# Redesigning an antibody Fv against an archaeal FeS cluster biogenesis protein

The target, an archaeal FeS cluster biogenesis domain-containing protein: MSKLFIDDGAIEFIKKALAKENAPAMRIFISGGGCCKQFEMAPVKKALAGDVTFTQDGLTVHIEKGLADNTEHIGIKYDEQRGLLLEIE

The starting Fv: VH: QVQLVQSGAEVKKPGSSVKVSCKASGYTTRLQAFSWVRQAPGQGLEYLGYIDPLIPEENYNEKFKGRVTITADKSTSTAYMELSSLRSEDTAVYYCARPDFFNIGHPGELVWGQGTMVTVSS VL: DVVMTQSPLSLPVTLGQPASISCRSSQSLVNYYGGNLLNWFQQRPGQSPRRLIYKGSNRASGVPDRFSGSGSGTDFTLKISRVEAEDVGVYYCMQSLNDETTFGQGTKLEIK

In silico complex, binder last:
Amino acid sequence: MSKLFIDDGAIEFIKKALAKENAPAMRIFISGGGCCKQFEMAPVKKALAGDVTFTQDGLTVHIEKGLADNTEHIGIKYDEQRGLLLEIE
Amino acid sequence: QVQLVQSGAEVKKPGSSVKVSCKASGYTTRLQAFSWVRQAPGQGLEYLGYIDPLIPEENYNEKFKGRVTITADKSTSTAYMELSSLRSEDTAVYYCARPDFFNIGHPGELVWGQGTMVTVSS
Amino acid sequence: DVVMTQSPLSLPVTLGQPASISCRSSQSLVNYYGGNLLNWFQQRPGQSPRRLIYKGSNRASGVPDRFSGSGSGTDFTLKISRVEAEDVGVYYCMQSLNDETTFGQGTKLEIK
């Protein structure tokens, strides 16, 4: 089972983004195709089919099934220089 | 410092197959997709497909329907593209490309291999 | 099938002058979240392609600010505010809305 850990800086960053968009949750996913695939985040009203949902400190995050299913640990961290980073085991 | 090194040029007859390798060096990551693109002489870029070893998944341009197979070997950080039933119009330089996507919300650097010339002639 | 159409296909430009390249998609490139999944690539003579713009208007890392992208939906534009000698090459738009990505025909930029 995948475990999600979101550091305090990332929680703060995501909560600010959600408040700005007046949205209840953030979705983390892989977007694009071919050479242009990348990790994305988007404010959403609800999970998409197959998403894995995590709640931490009043923050709701939905993670795309393929990303969640193929990992043991998922970390979301905030770096002042690089922004949000996804760490996967 | 990151490089994608492709196998050498190939000359093939119509109807045969070619398998091009693409080895990543200077990387240690579990989140790497390999994309394949080709460019016929004097022509533009054409997408062939990709493989994502994490999810896992693979996708192919429908134009090549059943002729292209893309695989990856995580232990050697190497991807392969095999194109079967070769025709003269498959003569092209074949490139692999690999994004770095540790960051959320913007792409990392996109790295391309040096290209592999495949010539199909009778 | 998403068809990407560029114009012009050949673009001679005087050094220091602006350049503009158009890309039209047969379908909207707006994803579920409102993002425009359109990329611009530069291929200098004898080199592999390099990404300039992602998501329609965002410059990739290390790309000079004289490059800008605009547009949404089906119509996109790449602009170079002041063409330099190093900008010679072929420019491609590429849709990445779905896994089966497609490129435009390319626009060859030359200094006249």

The site comprised the target's G32–K37 loop, the following strand through F39 and M41, and a second strand from R82 to E89. Both antibody chains surrounded the loop, while CDR-H3 reached across the strands.

Binder residues carry H: or L: for the heavy or light chain, target residues have no prefix, and numbering is sequential along each chain. The structures and binding effects, however plausible, were computed rather than measured. Each variant was built on the best design so far, the incumbent.

## 1. H:R30T/H:G105K/L:N98T

In silico, H:R30T/H:G105K/L:N98T left affinity about the same. H:T30 gave up the packing against E89, and L:T98, like the asparagine, only grazed G33. H:K105 brushed R82–L84 but lost the glycine's backbone hydrogen bond to F39, and H:F102 lost its own to L86. The contacts did not explain why these losses were tolerated.

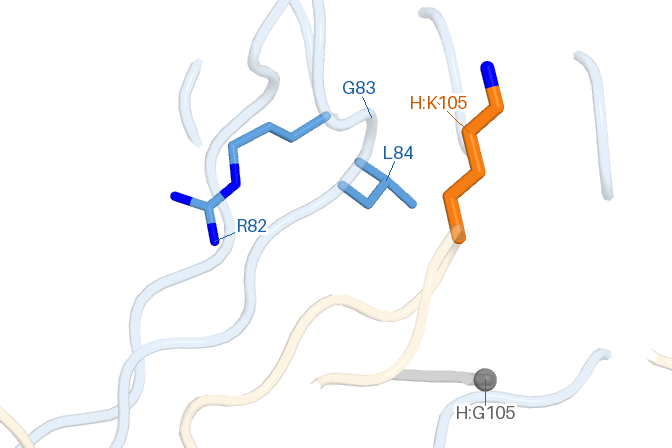
H:G105K near R82, G83 and L84, with the old binder laid onto the new pose, the old side chain gray, the new orange and target residues blue. The close-ups each come from a single predicted structure, whose polar contacts are dashed; the discussion ignores those that don't recur across predictions.

## 2. H:N103R

The H:N103R variant's affinity was estimated to be close to the incumbent's. In CDR-H3, arginine replaced glancing contacts with packing against R82, while H:I104 slipped off L85. Pairing two positive charges may have offset the added contact.

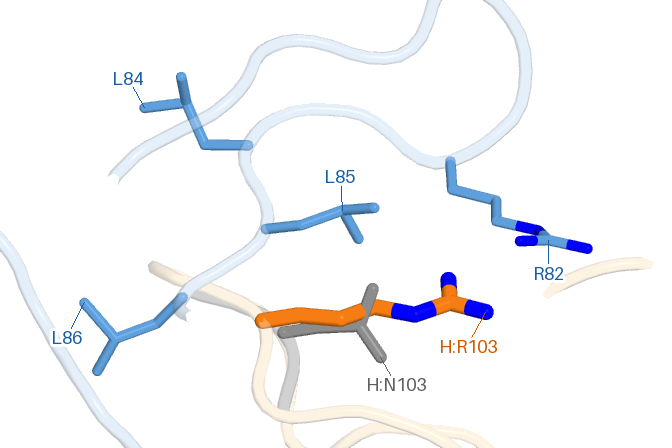
H:N103R with R82, L84, L85 and L86.

## 3. H:P107E/L:Y54A

The predicted outcome for H:P107E/L:Y54A was a wash. Glutamate hydrogen-bonded to Q38 where the CDR-H3 proline had packed, and the framework alanine lost the tyrosine's faint contact with that residue. H:G105 lost its bond to F39, perhaps cancelling the new one.

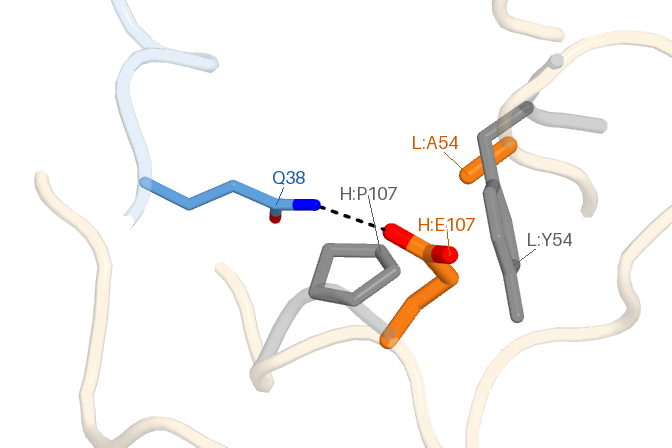
H:P107E/L:Y54A around Q38.

## 4. H:G105S/L:Y54N/L:S96I

The model had H:G105S/L:Y54N/L:S96I leaving the interface about as strong as before. H:S105 bonded to the backbone of L84 instead of F39, and L:N54 bonded to Q38. In CDR-L3, L:I96 kept the backbone bond to G33 and added packing on G32 and C36. Packing lost at L85 and Q38 may have balanced these additions.

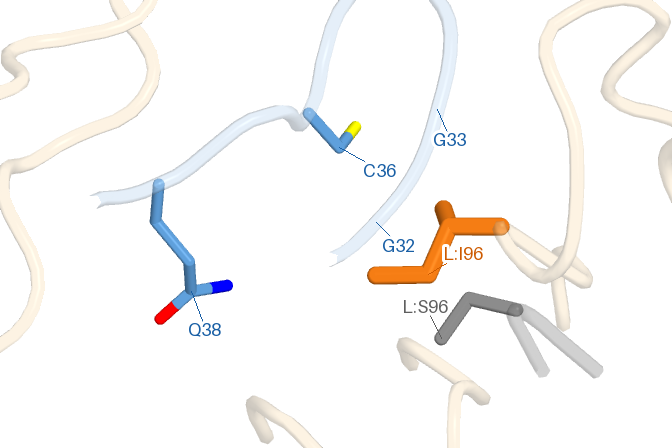
L:S96I with G32, G33, C36 and Q38.

## 5. H:L54I/L:Y54V

With H:L54I/L:Y54V swapped in, the Fv was expected to bind much like the incumbent. H:I54 in CDR-H2 kept its backbone bond to N70 and picked up F39 as H:I104 let go of it. L:V54, like the tyrosine, only skimmed Q38.

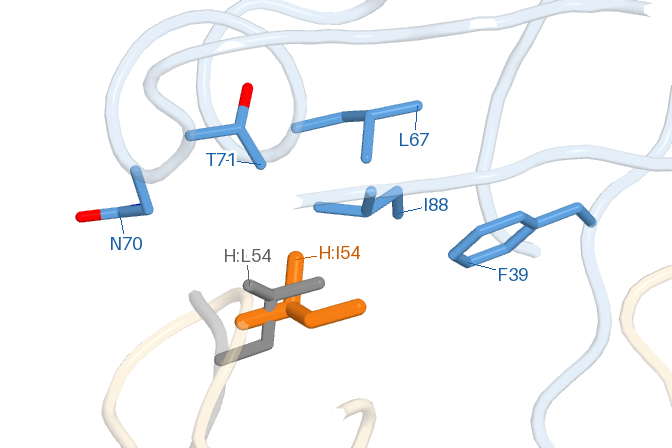
H:L54I among F39, L67, N70, T71 and I88.

## 6. L:Y32F

In silico, L:Y32F made little difference to affinity. Removing the hydroxyl cost this CDR-L1 residue its contact with L48, while H:F102 gained one with I88. The L48 contact seemed dispensable.

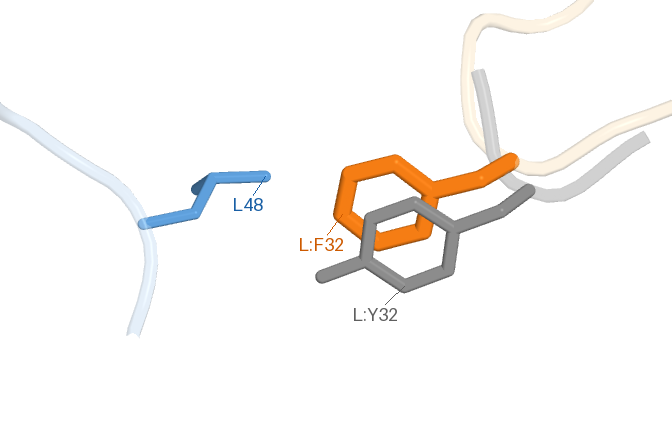
L:Y32F and L48, with the old binder laid onto the new pose.

## 7. H:F101M

Affinity with H:F101M was estimated to be near the incumbent's. The CDR-H3 phenylalanine had lain against Q38 and F39, whereas methionine lay against R82 and L85, apparently an even exchange of packing.

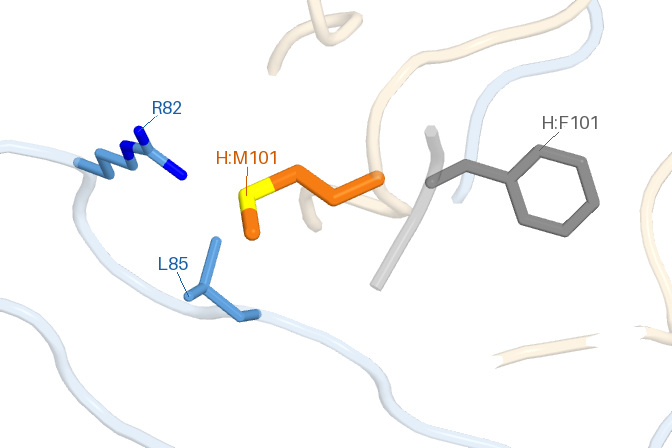
H:F101M with R82 and L85, the old binder laid onto the new pose.

## 8. H:G105K/H:L110F

Against the incumbent, H:G105K/H:L110F was a predicted loss. The glycine had bonded to F39 and the CDR-H3 leucine had packed against C35, but the variant could not be placed reliably, so its contacts were unknown. Since variant 1 tolerated H:K105, I suspected the bulkier H:F110 or the combination.

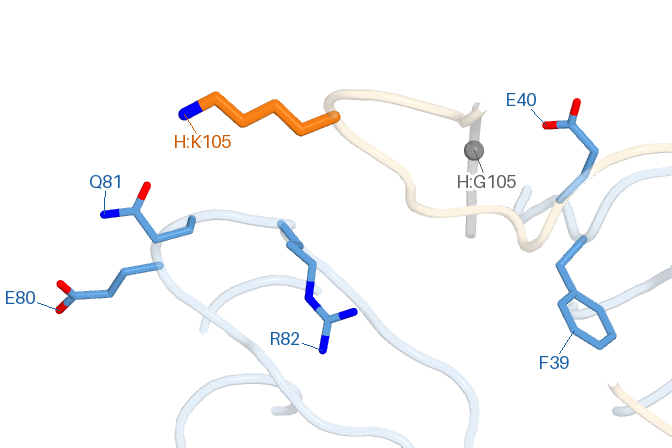
H:G105K laid onto the earlier design's pose, near F39, E40, E80, Q81 and R82.

## 9. L:Y54N

By the model's account, L:Y54N alone left interface strength essentially unchanged. Asparagine again turned a marginal contact with Q38 into a hydrogen bond. Such a bond may do little more than replace one to water.

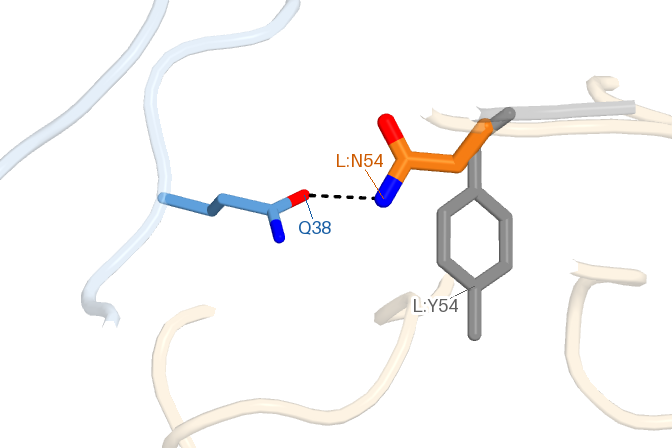
L:Y54N beside Q38.

## 10. H:R30K/H:L110H

Swapping in H:R30K/H:L110H gave a binder predicted to match the incumbent. H:K30 lost E89, while H:H110 kept the packing on C35, bonded to its backbone and reached C36. A ring could therefore fit here, though with no evident benefit.

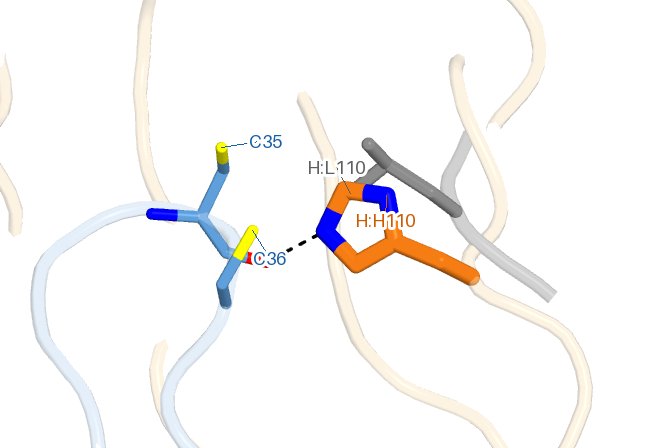
H:L110H with C35 and C36.

## 11. H:R30K

In silico, H:R30K alone did not appreciably alter affinity. The CDR-H1 lysine kept the charge but lost the contact with E89, and H:F102 picked up I88. As in variant 1, the E89 contact appeared to matter little.

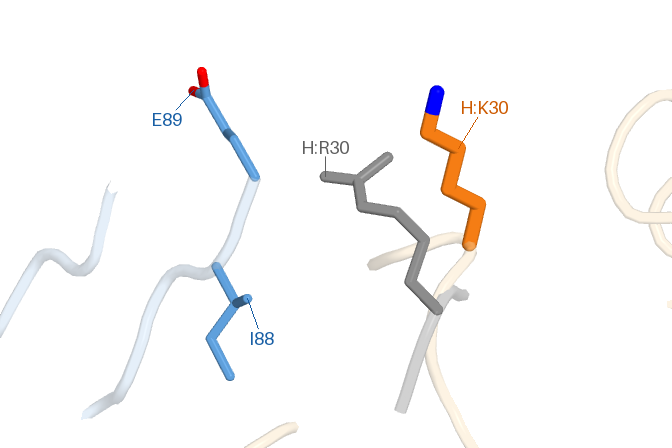
H:R30K near I88 and E89.

## 12. H:F101Y

The estimated affinity of H:F101Y was similar to that of the incumbent, still the starting design. The ring left Q38 and F39 to pack against R82 and hydrogen-bond to it. As with methionine, a neutral side chain at R82 seemed only to replace what was lost.

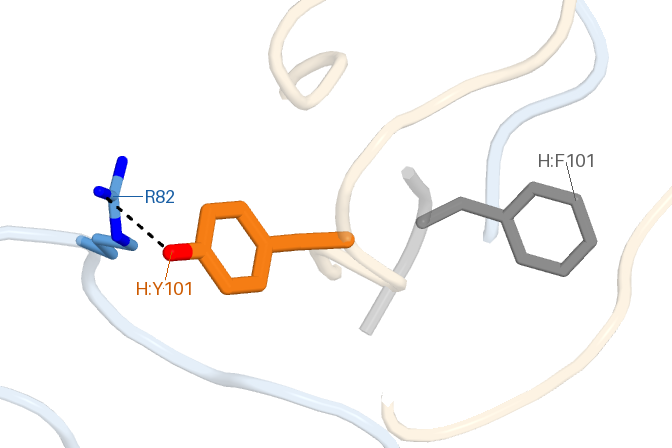
H:F101Y and R82, with the old binder laid onto the new pose.

## 13. H:F102E

The computed outcome for H:F102E was a gain, and it became the incumbent. This CDR-H3 position kept its backbone bond to L86 and added a salt bridge to R82. With no other contact changing, charge pairing was the likeliest explanation.

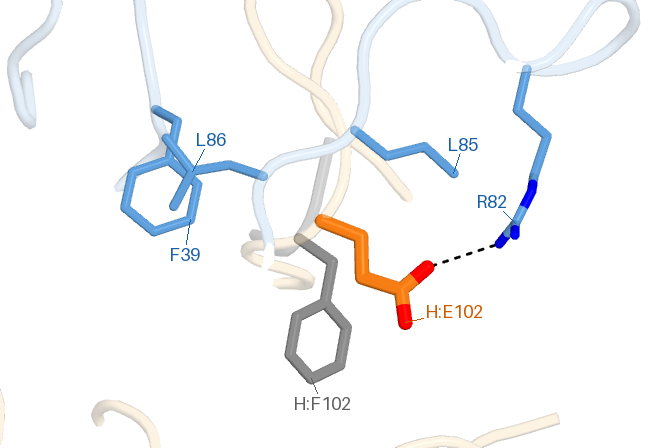
H:F102E with F39, R82, L85 and L86.

## 14. H:R30Y/H:P107T/H:L110D

The model said H:R30Y/H:P107T/H:L110D weakened the interface. In the new incumbent, H:R30 had packed against I88 and bonded to its backbone; tyrosine kept only the packing. H:T107 lost Q38, H:D110 lost C35, and H:E102 lost its bond to L86. A carboxylate probably suited the cysteine loop poorly, though no mutation could be singled out.

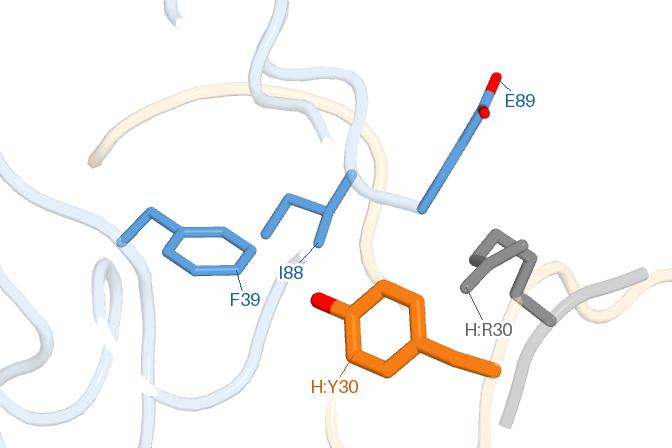
H:R30Y with F39, I88 and E89.

## 15. H:I104W/H:L110Q/L:S96H

With H:I104W/H:L110Q/L:S96H, the Fv ended up a much weaker predicted binder. H:I104 had nestled among F39, M41, L84 and L86, while H:L110 and L:S96 had held C35 and G33. No trustworthy pose emerged for the variant. Tryptophan may have overfilled the hydrophobic pocket, but either accompanying mutation could have contributed.

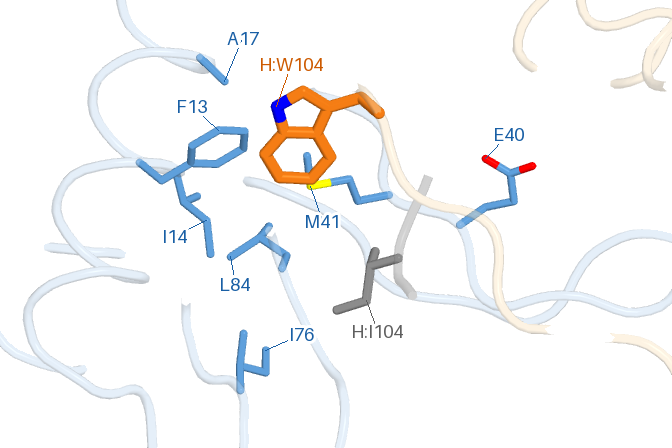
H:I104W laid onto the earlier design's pose, among F13, I14, A17, E40, M41, I76 and L84.

## 16. H:L31K/H:G105D

In silico, H:L31K/H:G105D raised affinity, and both mutations were carried forward. In CDR-H1, neither the incumbent's leucine nor the lysine made a steady contact. H:D105 traded the bond to F39 for one to the L84 backbone and packed against F13, G83 and L84, while H:F101 shifted onto R82. The contacts pointed to aspartate, but it was never tested alone, and serine's similar bond in variant 4 had come with no gain.

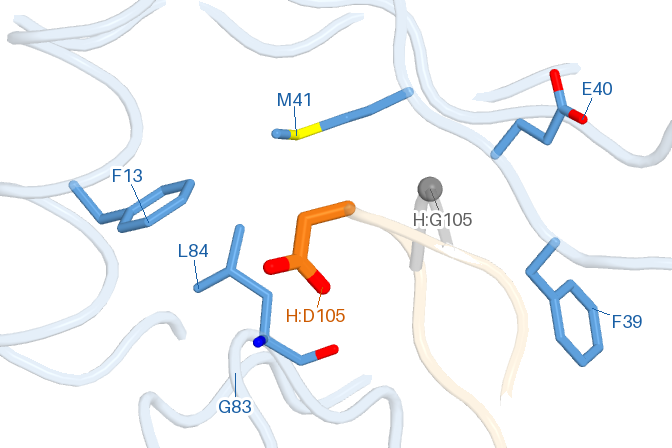
H:G105D with F13, F39, E40, M41, G83 and L84.

## 17. H:F101D/H:I104L/L:N98E

Affinity for H:F101D/H:I104L/L:N98E was estimated to exceed the incumbent's, and this variant took over. H:D101 replaced packing on R82 with a salt bridge. H:L104 filled the same pocket as isoleucine, keeping the backbone bond to L84 but losing one to M41, and L:E98 still only grazed G33. The salt bridge was a plausible cause, since neutral replacements at H:F101 had not helped, but the mutations were not separated.

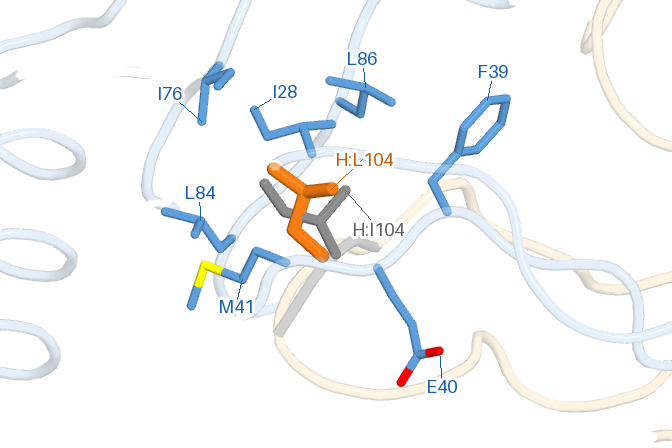
H:I104L among I28, F39, E40, M41, I76, L84 and L86.

## 18. H:S35Y/L:T101S

Relative to the incumbent, H:S35Y/L:T101S was a computed loss. H:S35 in CDR-H1 had bonded to the C35 backbone; tyrosine instead spread over G34–C36 and bonded to the K37 backbone. L:S101 in CDR-L3 exchanged packing on G33 for bonds to the G33 and C35 backbones. Meanwhile H:Y50 lost G34 and H:L110 lost C35, suggesting that the new contacts disturbed the loop's fit.

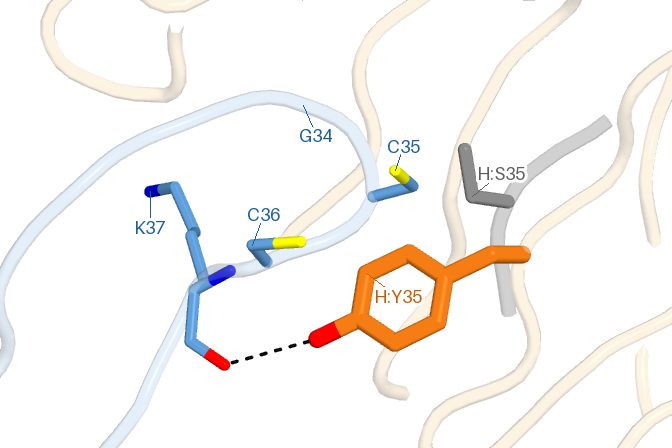
H:S35Y with G34, C35, C36 and K37.

## The final design

Variant 17 was the best overall, predicted to bind far better than the start. It carried H:L31K/H:F101D/H:F102E/H:I104L/H:G105D/L:N98E.

Its sequence: VH: QVQLVQSGAEVKKPGSSVKVSCKASGYTTRKQAFSWVRQAPGQGLEYLGYIDPLIPEENYNEKFKGRVTITADKSTSTAYMELSSLRSEDTAVYYCARPDDENLDHPGELVWGQGTMVTVSS VL: DVVMTQSPLSLPVTLGQPASISCRSSQSLVNYYGGNLLNWFQQRPGQSPRRLIYKGSNRASGVPDRFSGSGSGTDFTLKISRVEAEDVGVYYCMQSLEDETTFGQGTKLEIK

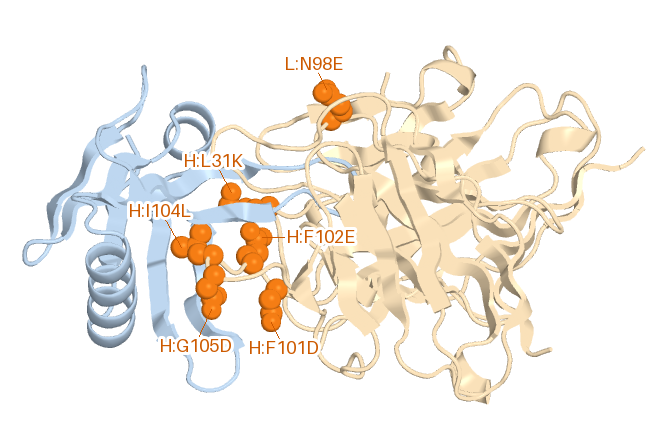
The final complex, with the target pale blue, the binder pale orange and side chains that differ from the start as orange spheres.

## What this target wants

The predictions favored an acidic CDR-H3 around an aliphatic anchor. H:E102 had the cleanest support, although H:D101 held the salt bridge to R82 in the final model. H:D105 lay against G83 and L84, and leucine or isoleucine at H:104 filled the pocket, with backbone bonds from CDR-H3 to L84 and L86 alongside.

Around the cysteine loop, they favored keeping small H:S35 and a residue that packed on C35 at H:110, either leucine or histidine. The salt bridges from H:E57 to K37 and L:K55 to E40 persisted, as did the bond from L:Y33 to R27, but none was tested.

Changes at H:30, L:32 and L:54 offered little. The substitutions to avoid, each seen only in combination, were tryptophan at H:104, tyrosine at H:35, and phenylalanine, aspartate or glutamine at H:110.